The target is a bacterial thioredoxin domain-containing protein, or possibly a single domain of it.

Target sequence: MFEGFKEVTDKDFYKAVMMNPKPSVVVFTDPNNPANEQIKPILEKYQKLYGDKIDFFYMDVTKNTSFEDFGIFNFPAILYFRDTMELDRHDFIPTEEMVEQAIKRLLRMV

Starting minibinder: SEARRERRALMEWLDIPFQFNVERLLRLAAASGSEEDRRRIGEQIVFLTEARLRKIREAEAADAAEDAQ

Here is the predicted structure of the unmutated complex.
Amino acid sequence: MFEGFKEVTDKDFYKAVMMNPKPSVVVFTDPNNPANEQIKPILEKYQKLYGDKIDFFYMDVTKNTSFEDFGIFNFPAILYFRDTMELDRHDFIPTEEMVEQAIKRLLRMV
Amino acid sequence: SEARRERRALMEWLDIPFQFNVERLLRLAAASGSEEDRRRIGEQIVFLTEARLRKIREAEAADAAEDAQ
Repeated sequence: MFEGFKEVTDKDFYKAVMMNPKPSVVVFTDPNNPANEQIKPILEKYQKLYGDKIDFFYMDVTKNTSFEDFGIFNFPAILYFRDTMELDRHDFIPTEEMVEQAIKRLLRMV
Repeated sequence: SEARRERRALMEWLDIPFQFNVERLLRLAAASGSEEDRRRIGEQIVFLTEARLRKIREAEAADAAEDAQ
């Protein structure tokens, strides 16, 4: 799906994301959505750069319902979490600069 | 039980994104100049609320099934 990302499901989302002491990035999408190819290179770049400090996940929205509590109505959507709080979201295809700024905010670099 | 404790913890944690997103959607509706956008956002709030209620009902049903043992 996305190289280096771990799948989260309704069974483990709470522990993996909400109870995680590390910040996380979660992509919510249908695996068959062709738009995934537009975000994949950007997200995989940042997973390689920061995967030791940020956990990267994806959730299949055709098989799960946990995403519904986050008010996501456009897919793919990228949500950025730290300390149980959503800091940023991109529910559209972001530029690389937009992703970089969200990552820097997750890591308290800006 | 452990299962009940985990269900309760999940429901408590999910209140945070629920309240945050209801407030976000209300702010978007207040800022909209379009009746069509306000109607669409209202439908999104209903969907979010119904999703939350469904999960609460599922947790209550699981608790009831455990109590029947």

All structures here are models, and every effect on binding is a computed estimate that no experiment has checked.

The first step swaps Leu14Phe in the binder's first helix, and computed binding stays about level. Leucine rests against the target's Asp69, while the larger ring also reaches target Phe13, Ser66 and Phe70. Elsewhere, binder Phe18 gains a backbone hydrogen bond to Asp69 and binder Leu25 meets target Phe73, but binder Leu10 and Lys55 stop packing against target Tyr14 and Asp69, respectively. The gains and losses may cancel, and the starting design remains the parent, the best design so far on which each step builds.

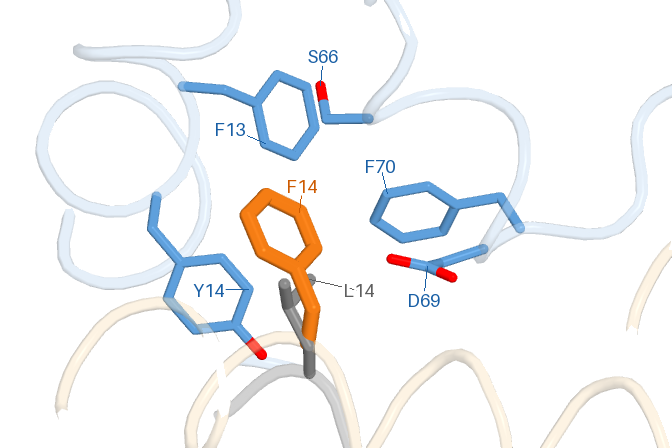
Leu14Phe beside target Phe13, Tyr14, Ser66, Asp69 and Phe70, with the old side chain gray, the new one orange and target residues blue. The close-ups each come from a single predicted structure, whose polar contacts are dashed; the text goes by what most predictions agree on, which may be fewer bonds.

Lys55Arg, in the second helix, is predicted to strengthen binding. Lysine forms salt bridges with the target's Glu68 and Asp69 and a hydrogen bond to the backbone of target Thr65. Arginine keeps the Asp69 bridge and hydrogen-bonds to target Ser66 instead. It has fewer partners, but its flat, positively charged guanidinium group may meet this acidic patch with better geometry. The variant becomes the parent.

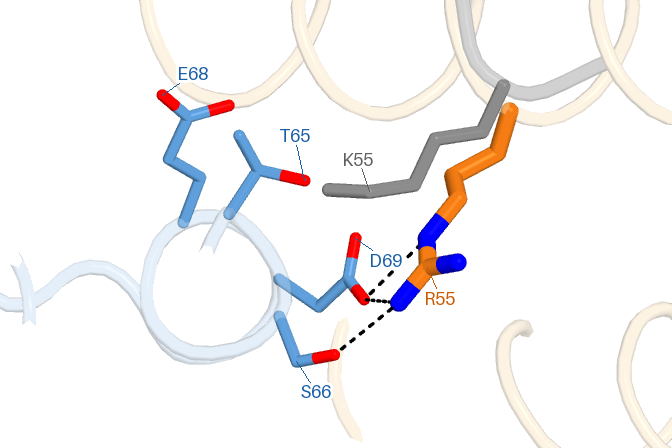
Lys55Arg with target Thr65, Ser66, Glu68 and Asp69.

Phe20Val and Arg54Tyr are made together, and the calculation strongly disfavors them. Binder Phe20 lies against the target's Glu86, and binder Arg54 forms a salt bridge with target Glu68. Neither replacement keeps a lasting contact: valine is probably too short, and tyrosine lacks the positive charge. A new hydrogen bond from binder Arg55 to target Tyr14 does not compensate. Either swap could be responsible, and both are dropped.

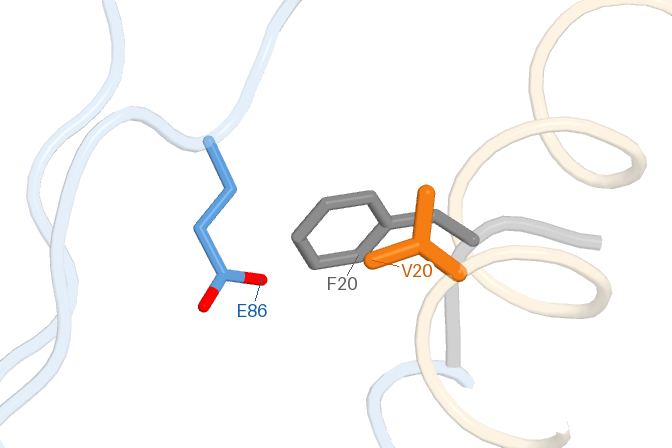
Phe20Val with target Glu86.

With Thr49Val in the second helix, the prediction hardly moves. The swap replaces a hydroxyl with a methyl group in a side chain of similar shape, and neither version engages the target consistently. Binder Phe20 loses its contact with target Glu86 at no apparent cost. The parent keeps threonine.

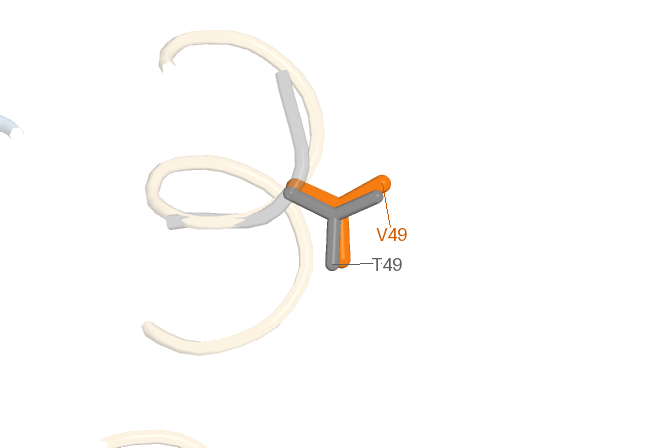
Thr49Val, with no target residue near enough to be drawn.

Next come Trp13Tyr and Gln44Leu, which fall far behind in the prediction. In the parent, binder Trp13 spreads its double ring across the target's Tyr14, Met18, Phe70 and Thr84, while binder Gln44 lies against target Phe73. The variant cannot be placed reliably on the target, so its contacts are unknown. Tyrosine offers less surface and leucine removes a polar amide, but their effects cannot be separated here. Neither is kept.

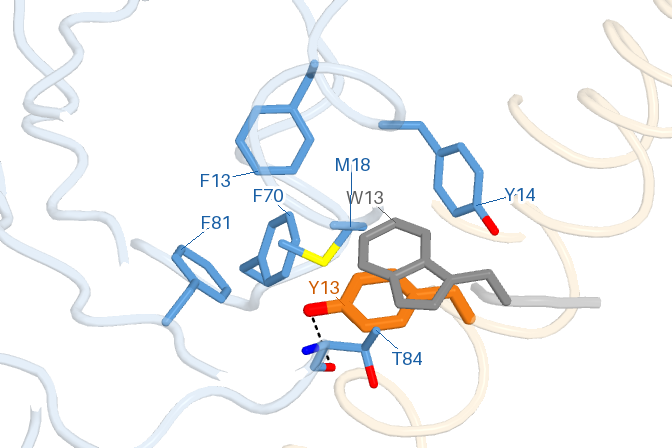
Trp13Tyr with target Phe13, Tyr14, Met18, Phe70, Phe81 and Thr84.

When Gln44Leu is paired with Ile56Gln, computed binding goes down sharply, again without a dependable placement. Binder Ile56 has no regular partner on the target, so suspicion falls on the swap the two steps share. Leucine might seem a natural neighbor for the ring of target Phe73, but glutamine may better suit a site that is partly exposed to water. Ile56Gln could also disturb the binder's own fold. The parent stands.

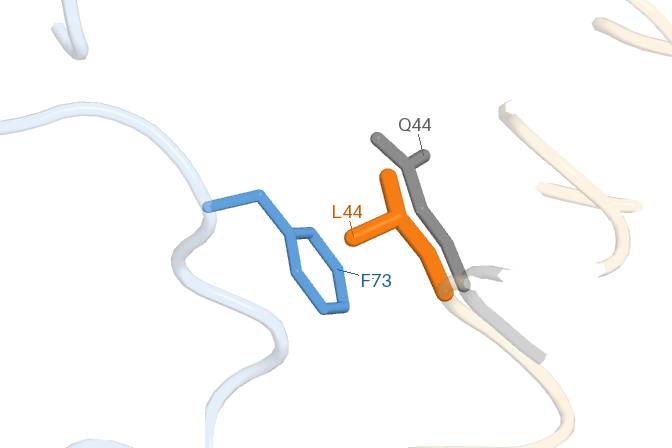
Gln44Leu near target Phe73, with the variant laid onto the earlier design's pose.

Leu10Gly is predicted to weaken binding greatly. Binder Leu10 presses against the target's Tyr14, and glycine has no side chain to do so. Glycine also tends to loosen helices, so the swap may cost both a hydrophobic contact and some stability in the first helix. Binder Arg55 picks up a hydrogen bond to the backbone of target Thr65, which is not enough, and leucine stays.

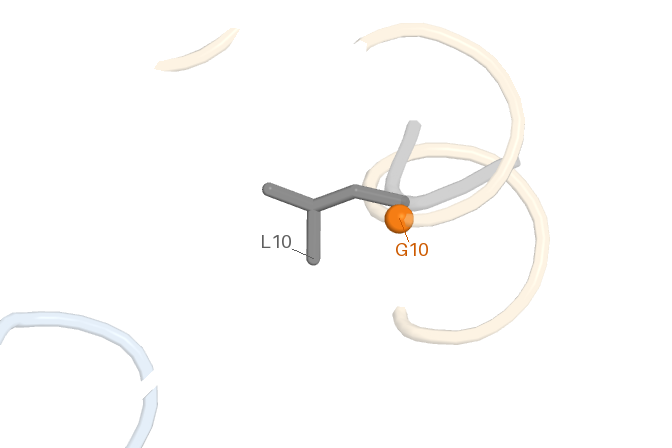
Leu10Gly, with the old binder laid onto the new pose and no target residue near enough to be drawn.

The combination of Met11Gln and Phe47Ser comes out ahead in the prediction. Binder position 11 makes no sustained contact with either side chain. At position 47, phenylalanine touches the target's Glu68 and Phe73, whereas serine touches only Phe73. Binder Arg55 also gains hydrogen bonds to the side chain and backbone of target Thr65. Removing a bulky ring from beside a charged glutamate may let the second helix settle more comfortably, though neither swap is tested alone and the credit cannot be assigned. Both enter the parent.

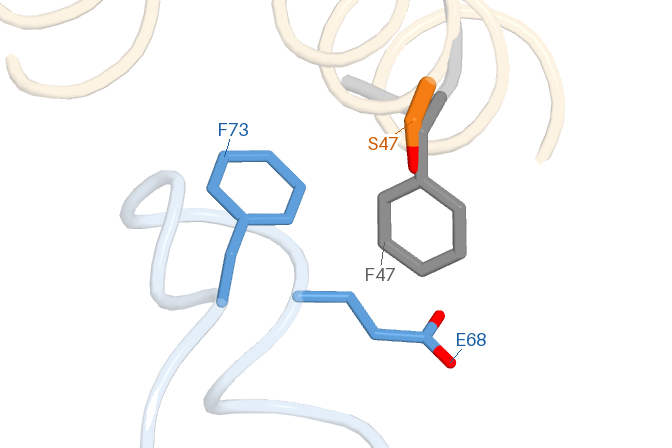
Phe47Ser with target Glu68 and Phe73.

Computed binding drops steeply with Leu48Thr. Binder Leu48 sits against the target's Asp69, and the threonine variant finds no well-defined position on the target. Threonine is shorter, more polar and branched close to the backbone, which suits a helix less well. The leucine may therefore support the binder's shape as well as the interface, and it is retained.

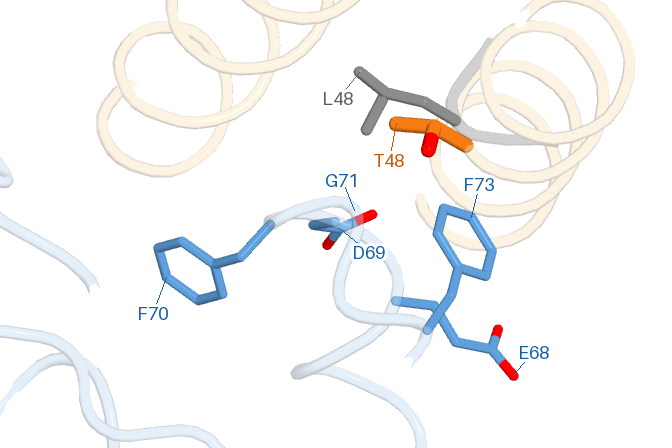
Leu48Thr with target Glu68, Asp69, Phe70, Gly71 and Phe73.

Leu14Phe is tried on the current parent, and the calculation disfavors it heavily. As before, the ring extends beyond the target's Asp69 to Phe13, Ser66 and Phe70, and binder Phe18 gains its backbone hydrogen bond. Binder Arg55 now leans on target Ser66 but loses its bond to the Thr65 backbone, while binder Ile16 and Ser47 part from target Met85 and Phe73, respectively. The ring seems to shift the binder in a way the starting design could absorb and this parent cannot. A swap's effect can depend on the surrounding sequence, and this one is discarded.

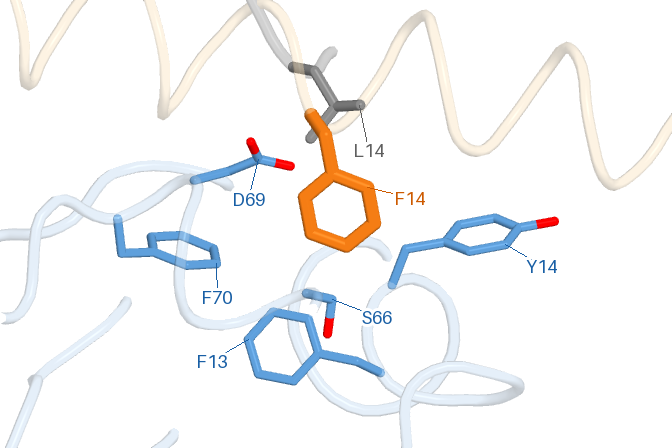
Leu14Phe with target Phe13, Tyr14, Ser66, Asp69 and Phe70.

Arg55Gln comes out well behind in the prediction. The parent's arginine forms a salt bridge with the target's Asp69 and hydrogen bonds with target Thr65, whereas the variant has no trustworthy binding position. Glutamine can donate hydrogen bonds, but it is shorter and neutral. Since both lysine and arginine support a modeled complex, a long, positively charged side chain is probably what this position needs. Arginine remains.

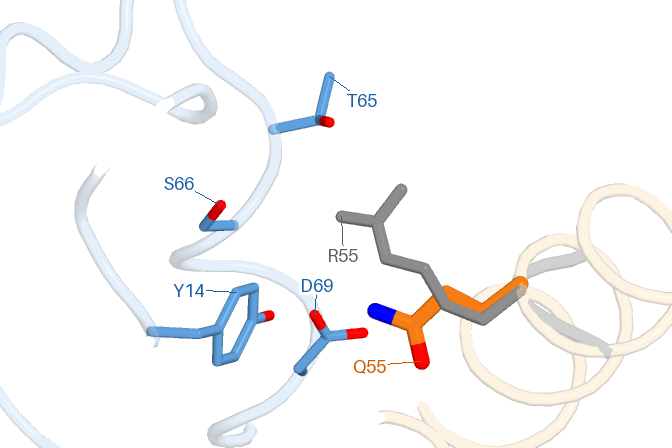
Arg55Gln near target Tyr14, Thr65, Ser66 and Asp69, with the variant laid onto the earlier design's pose.

Together, Leu14Ser and Arg54Ile are predicted to weaken binding severely. They remove a leucine that covers the target's Asp69 and an arginine that pairs with target Glu68, and the model leaves the variant's placement uncertain. This is another large loss involving binder Arg54, which suggests its salt bridge matters, although a second swap accompanies it each time. Neither swap goes forward.

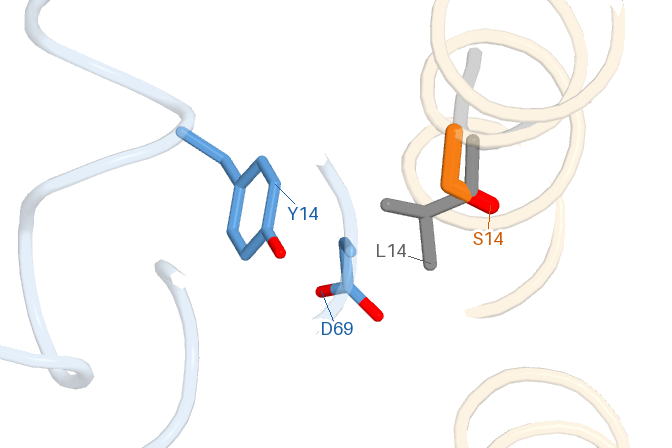
Leu14Ser near target Tyr14 and Asp69, with the variant laid onto the earlier design's pose.

The following step introduces Pro17Trp and Ser47Trp, and computed binding goes down by a wide margin. At binder position 17, tryptophan keeps proline's contact with the target's Phe70 and adds Phe81, Met85 and Glu86. At position 47, it adds target Glu68 to Phe73. However, binder Asn21 loses its hydrogen bond to the Phe70 backbone, and binder Ile16 and Leu48 come away from target Met85 and Asp69, respectively. One or both rings may prop the helices away from the surface, so that extra contacts give a poorer fit. Both are set aside.

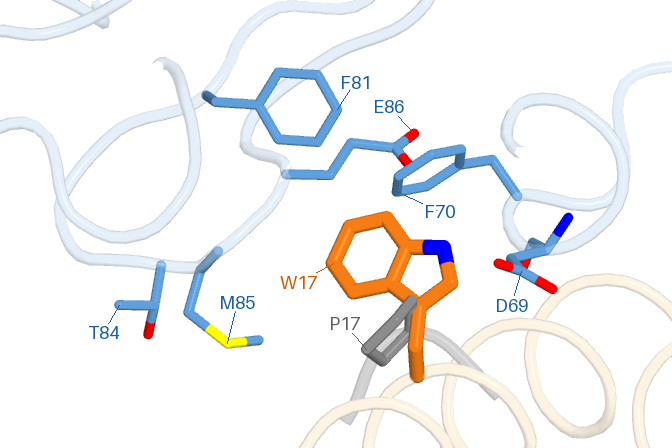
Pro17Trp with target Asp69, Phe70, Phe81, Thr84, Met85 and Glu86.

For Trp13Phe combined with Gln44Leu, the calculation is strongly unfavorable. No reliable complex emerges to show what becomes of binder Trp13's broad contact or binder Gln44's contact with target Phe73. Every variant carrying Gln44Leu has behaved this way, making it the likelier cause, though it is never tested alone. These pairs thus say little about smaller rings at position 13, and the parent is unchanged.

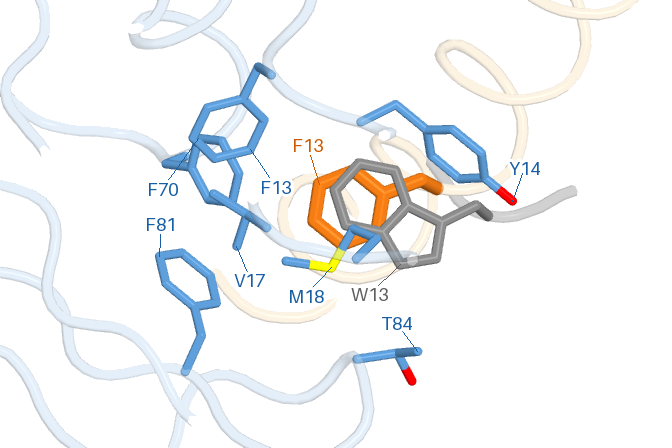
Trp13Phe with target Phe13, Tyr14, Val17, Met18, Phe70, Phe81 and Thr84.

Leu25Ile, in the first helix, is disfavored by the calculation. Both side chains only graze the target's Phe73, so direct contact does not explain the result. Farther away, binder Leu48 leaves target Asp69 and binder Arg55 loses its hydrogen bonds to target Thr65. Moving the branch point nearer the backbone may alter how the two helices sit together. Leucine is kept.

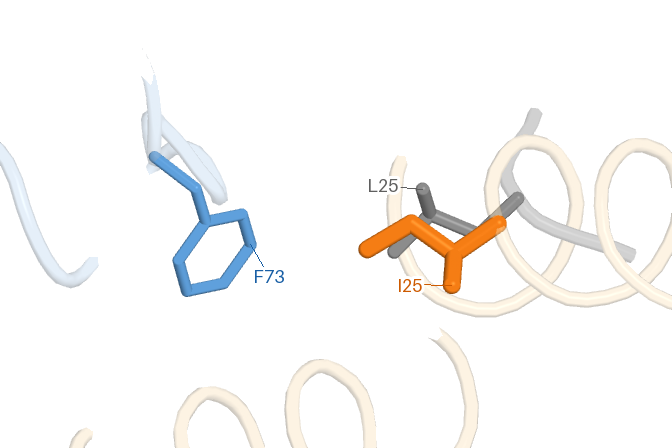
Leu25Ile with target Phe73.

Trp13His leaves computed binding essentially unchanged. Tryptophan covers the target's Tyr14, Met18, Phe70 and Thr84, while histidine reaches only Tyr14 but both packs against it and hydrogen-bonds to it. Binder Arg55's bonds to target Thr65 also disappear. A well-placed polar interaction may make up for the lost surface, so a large ring does not appear essential here. With no clear gain, the parent keeps tryptophan.

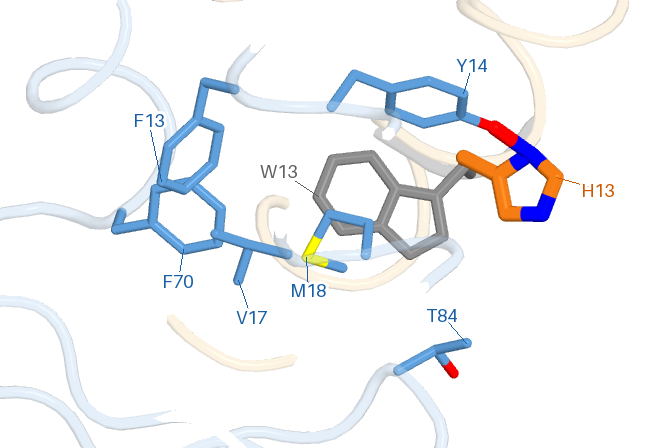
Trp13His with target Phe13, Tyr14, Val17, Met18, Phe70 and Thr84.

Computed binding goes up with Pro17Thr. Both residues nestle against the target's Phe70, but threonine restores the backbone NH that proline lacks, which may relax the first helix without adding much bulk. One turn away, binder Trp13 gains a hydrogen bond to the backbone of target Thr84. Binder Asn21 loses its bond to the Phe70 backbone and binder Arg55 its bonds to target Thr65, so these appear dispensable. This variant is the new parent.

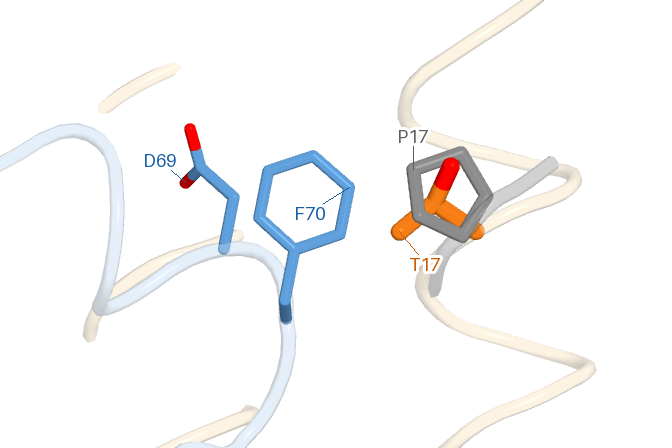
Pro17Thr with target Asp69 and Phe70.

Glu36Arg makes no appreciable difference to the prediction. It reverses a charge in the binder's second helix, but neither side chain holds a contact with the target. Added positive charge seems of little use without an acidic partner within reach, and glutamate stays.

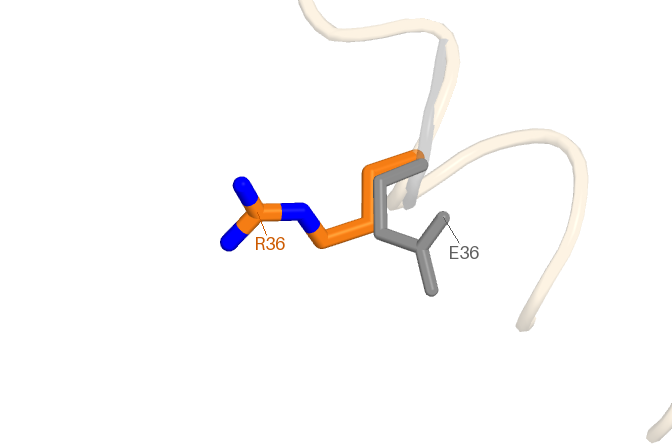
Glu36Arg, with no target residue near enough to be drawn.

Leu10Phe and Arg24Lys, made together, end up far behind in the prediction. Phenylalanine preserves leucine's contact with the target's Tyr14. Binder Arg24 hydrogen-bonds to the backbone of target Gly71 and lies against target Arg89 despite their like charges. Lysine gives up both interactions for a salt bridge with target Glu86, yet remains near Arg89's charge. Binder Trp13 and Asn21 also stop packing against target Val17 and Phe70, respectively. Arginine's flat group may suit this spot better, though the bulkier ring at position 10 could equally be to blame. Both swaps are dropped.

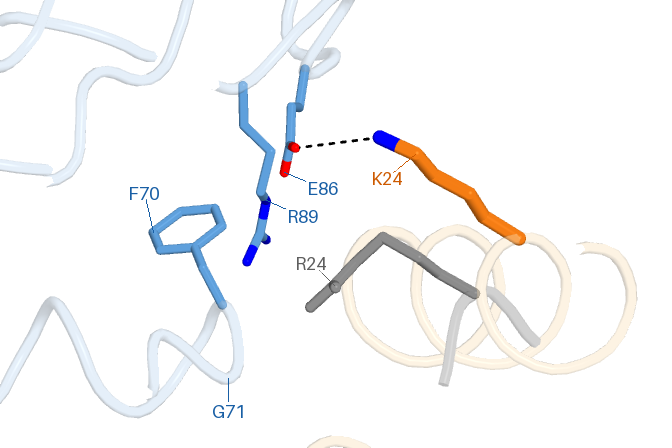
Arg24Lys with target Phe70, Gly71, Glu86 and Arg89.

The best design overall carries Met11Gln, Pro17Thr, Phe47Ser and Lys55Arg. It is predicted to bind far better than the starting design, and its interface is modeled with confidence.

Final sequence: SEARRERRALQEWLDITFQFNVERLLRLAAASGSEEDRRRIGEQIVSLTEARLRRIREAEAADAAEDAQ

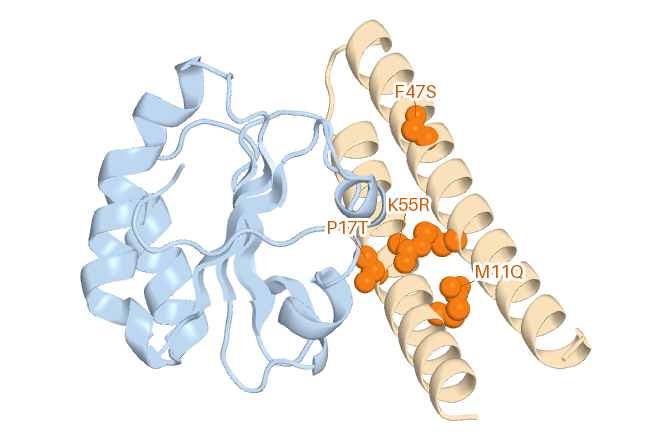
The whole final complex, with the target pale blue, the binder pale orange and the side chains that differ from the start shown as orange spheres.

Against this target, the predictions favor a first helix that covers the largely hydrophobic surface formed by target Tyr14, Val17, Met18 and Phe70. On the binder, that means leucine at position 10, tryptophan or a hydrogen-bonding histidine at 13, leucine at 14 beside target Asp69, and a compact threonine at 17. Further along, the best design uses Phe20 against target Glu86, Asn21 to hydrogen-bond with target Arg89, and Arg24 to reach the backbone of target Gly71.

On the second helix, the predictions favor long, positive side chains facing the target's Glu68 and Asp69: arginine at binder position 55 and, on less direct evidence, at 54. Glutamine at 44 and a small serine at 47 accompany target Phe73, and the leucines at 25 and 48 are best preserved. The calculations argue against glycine at 10, phenylalanine at 14 and loss of the charge at 55. From paired swaps only, they also caution against leucine at 44 and tryptophan at 17 or 47, where added bulk brings more contacts but weaker predicted binding.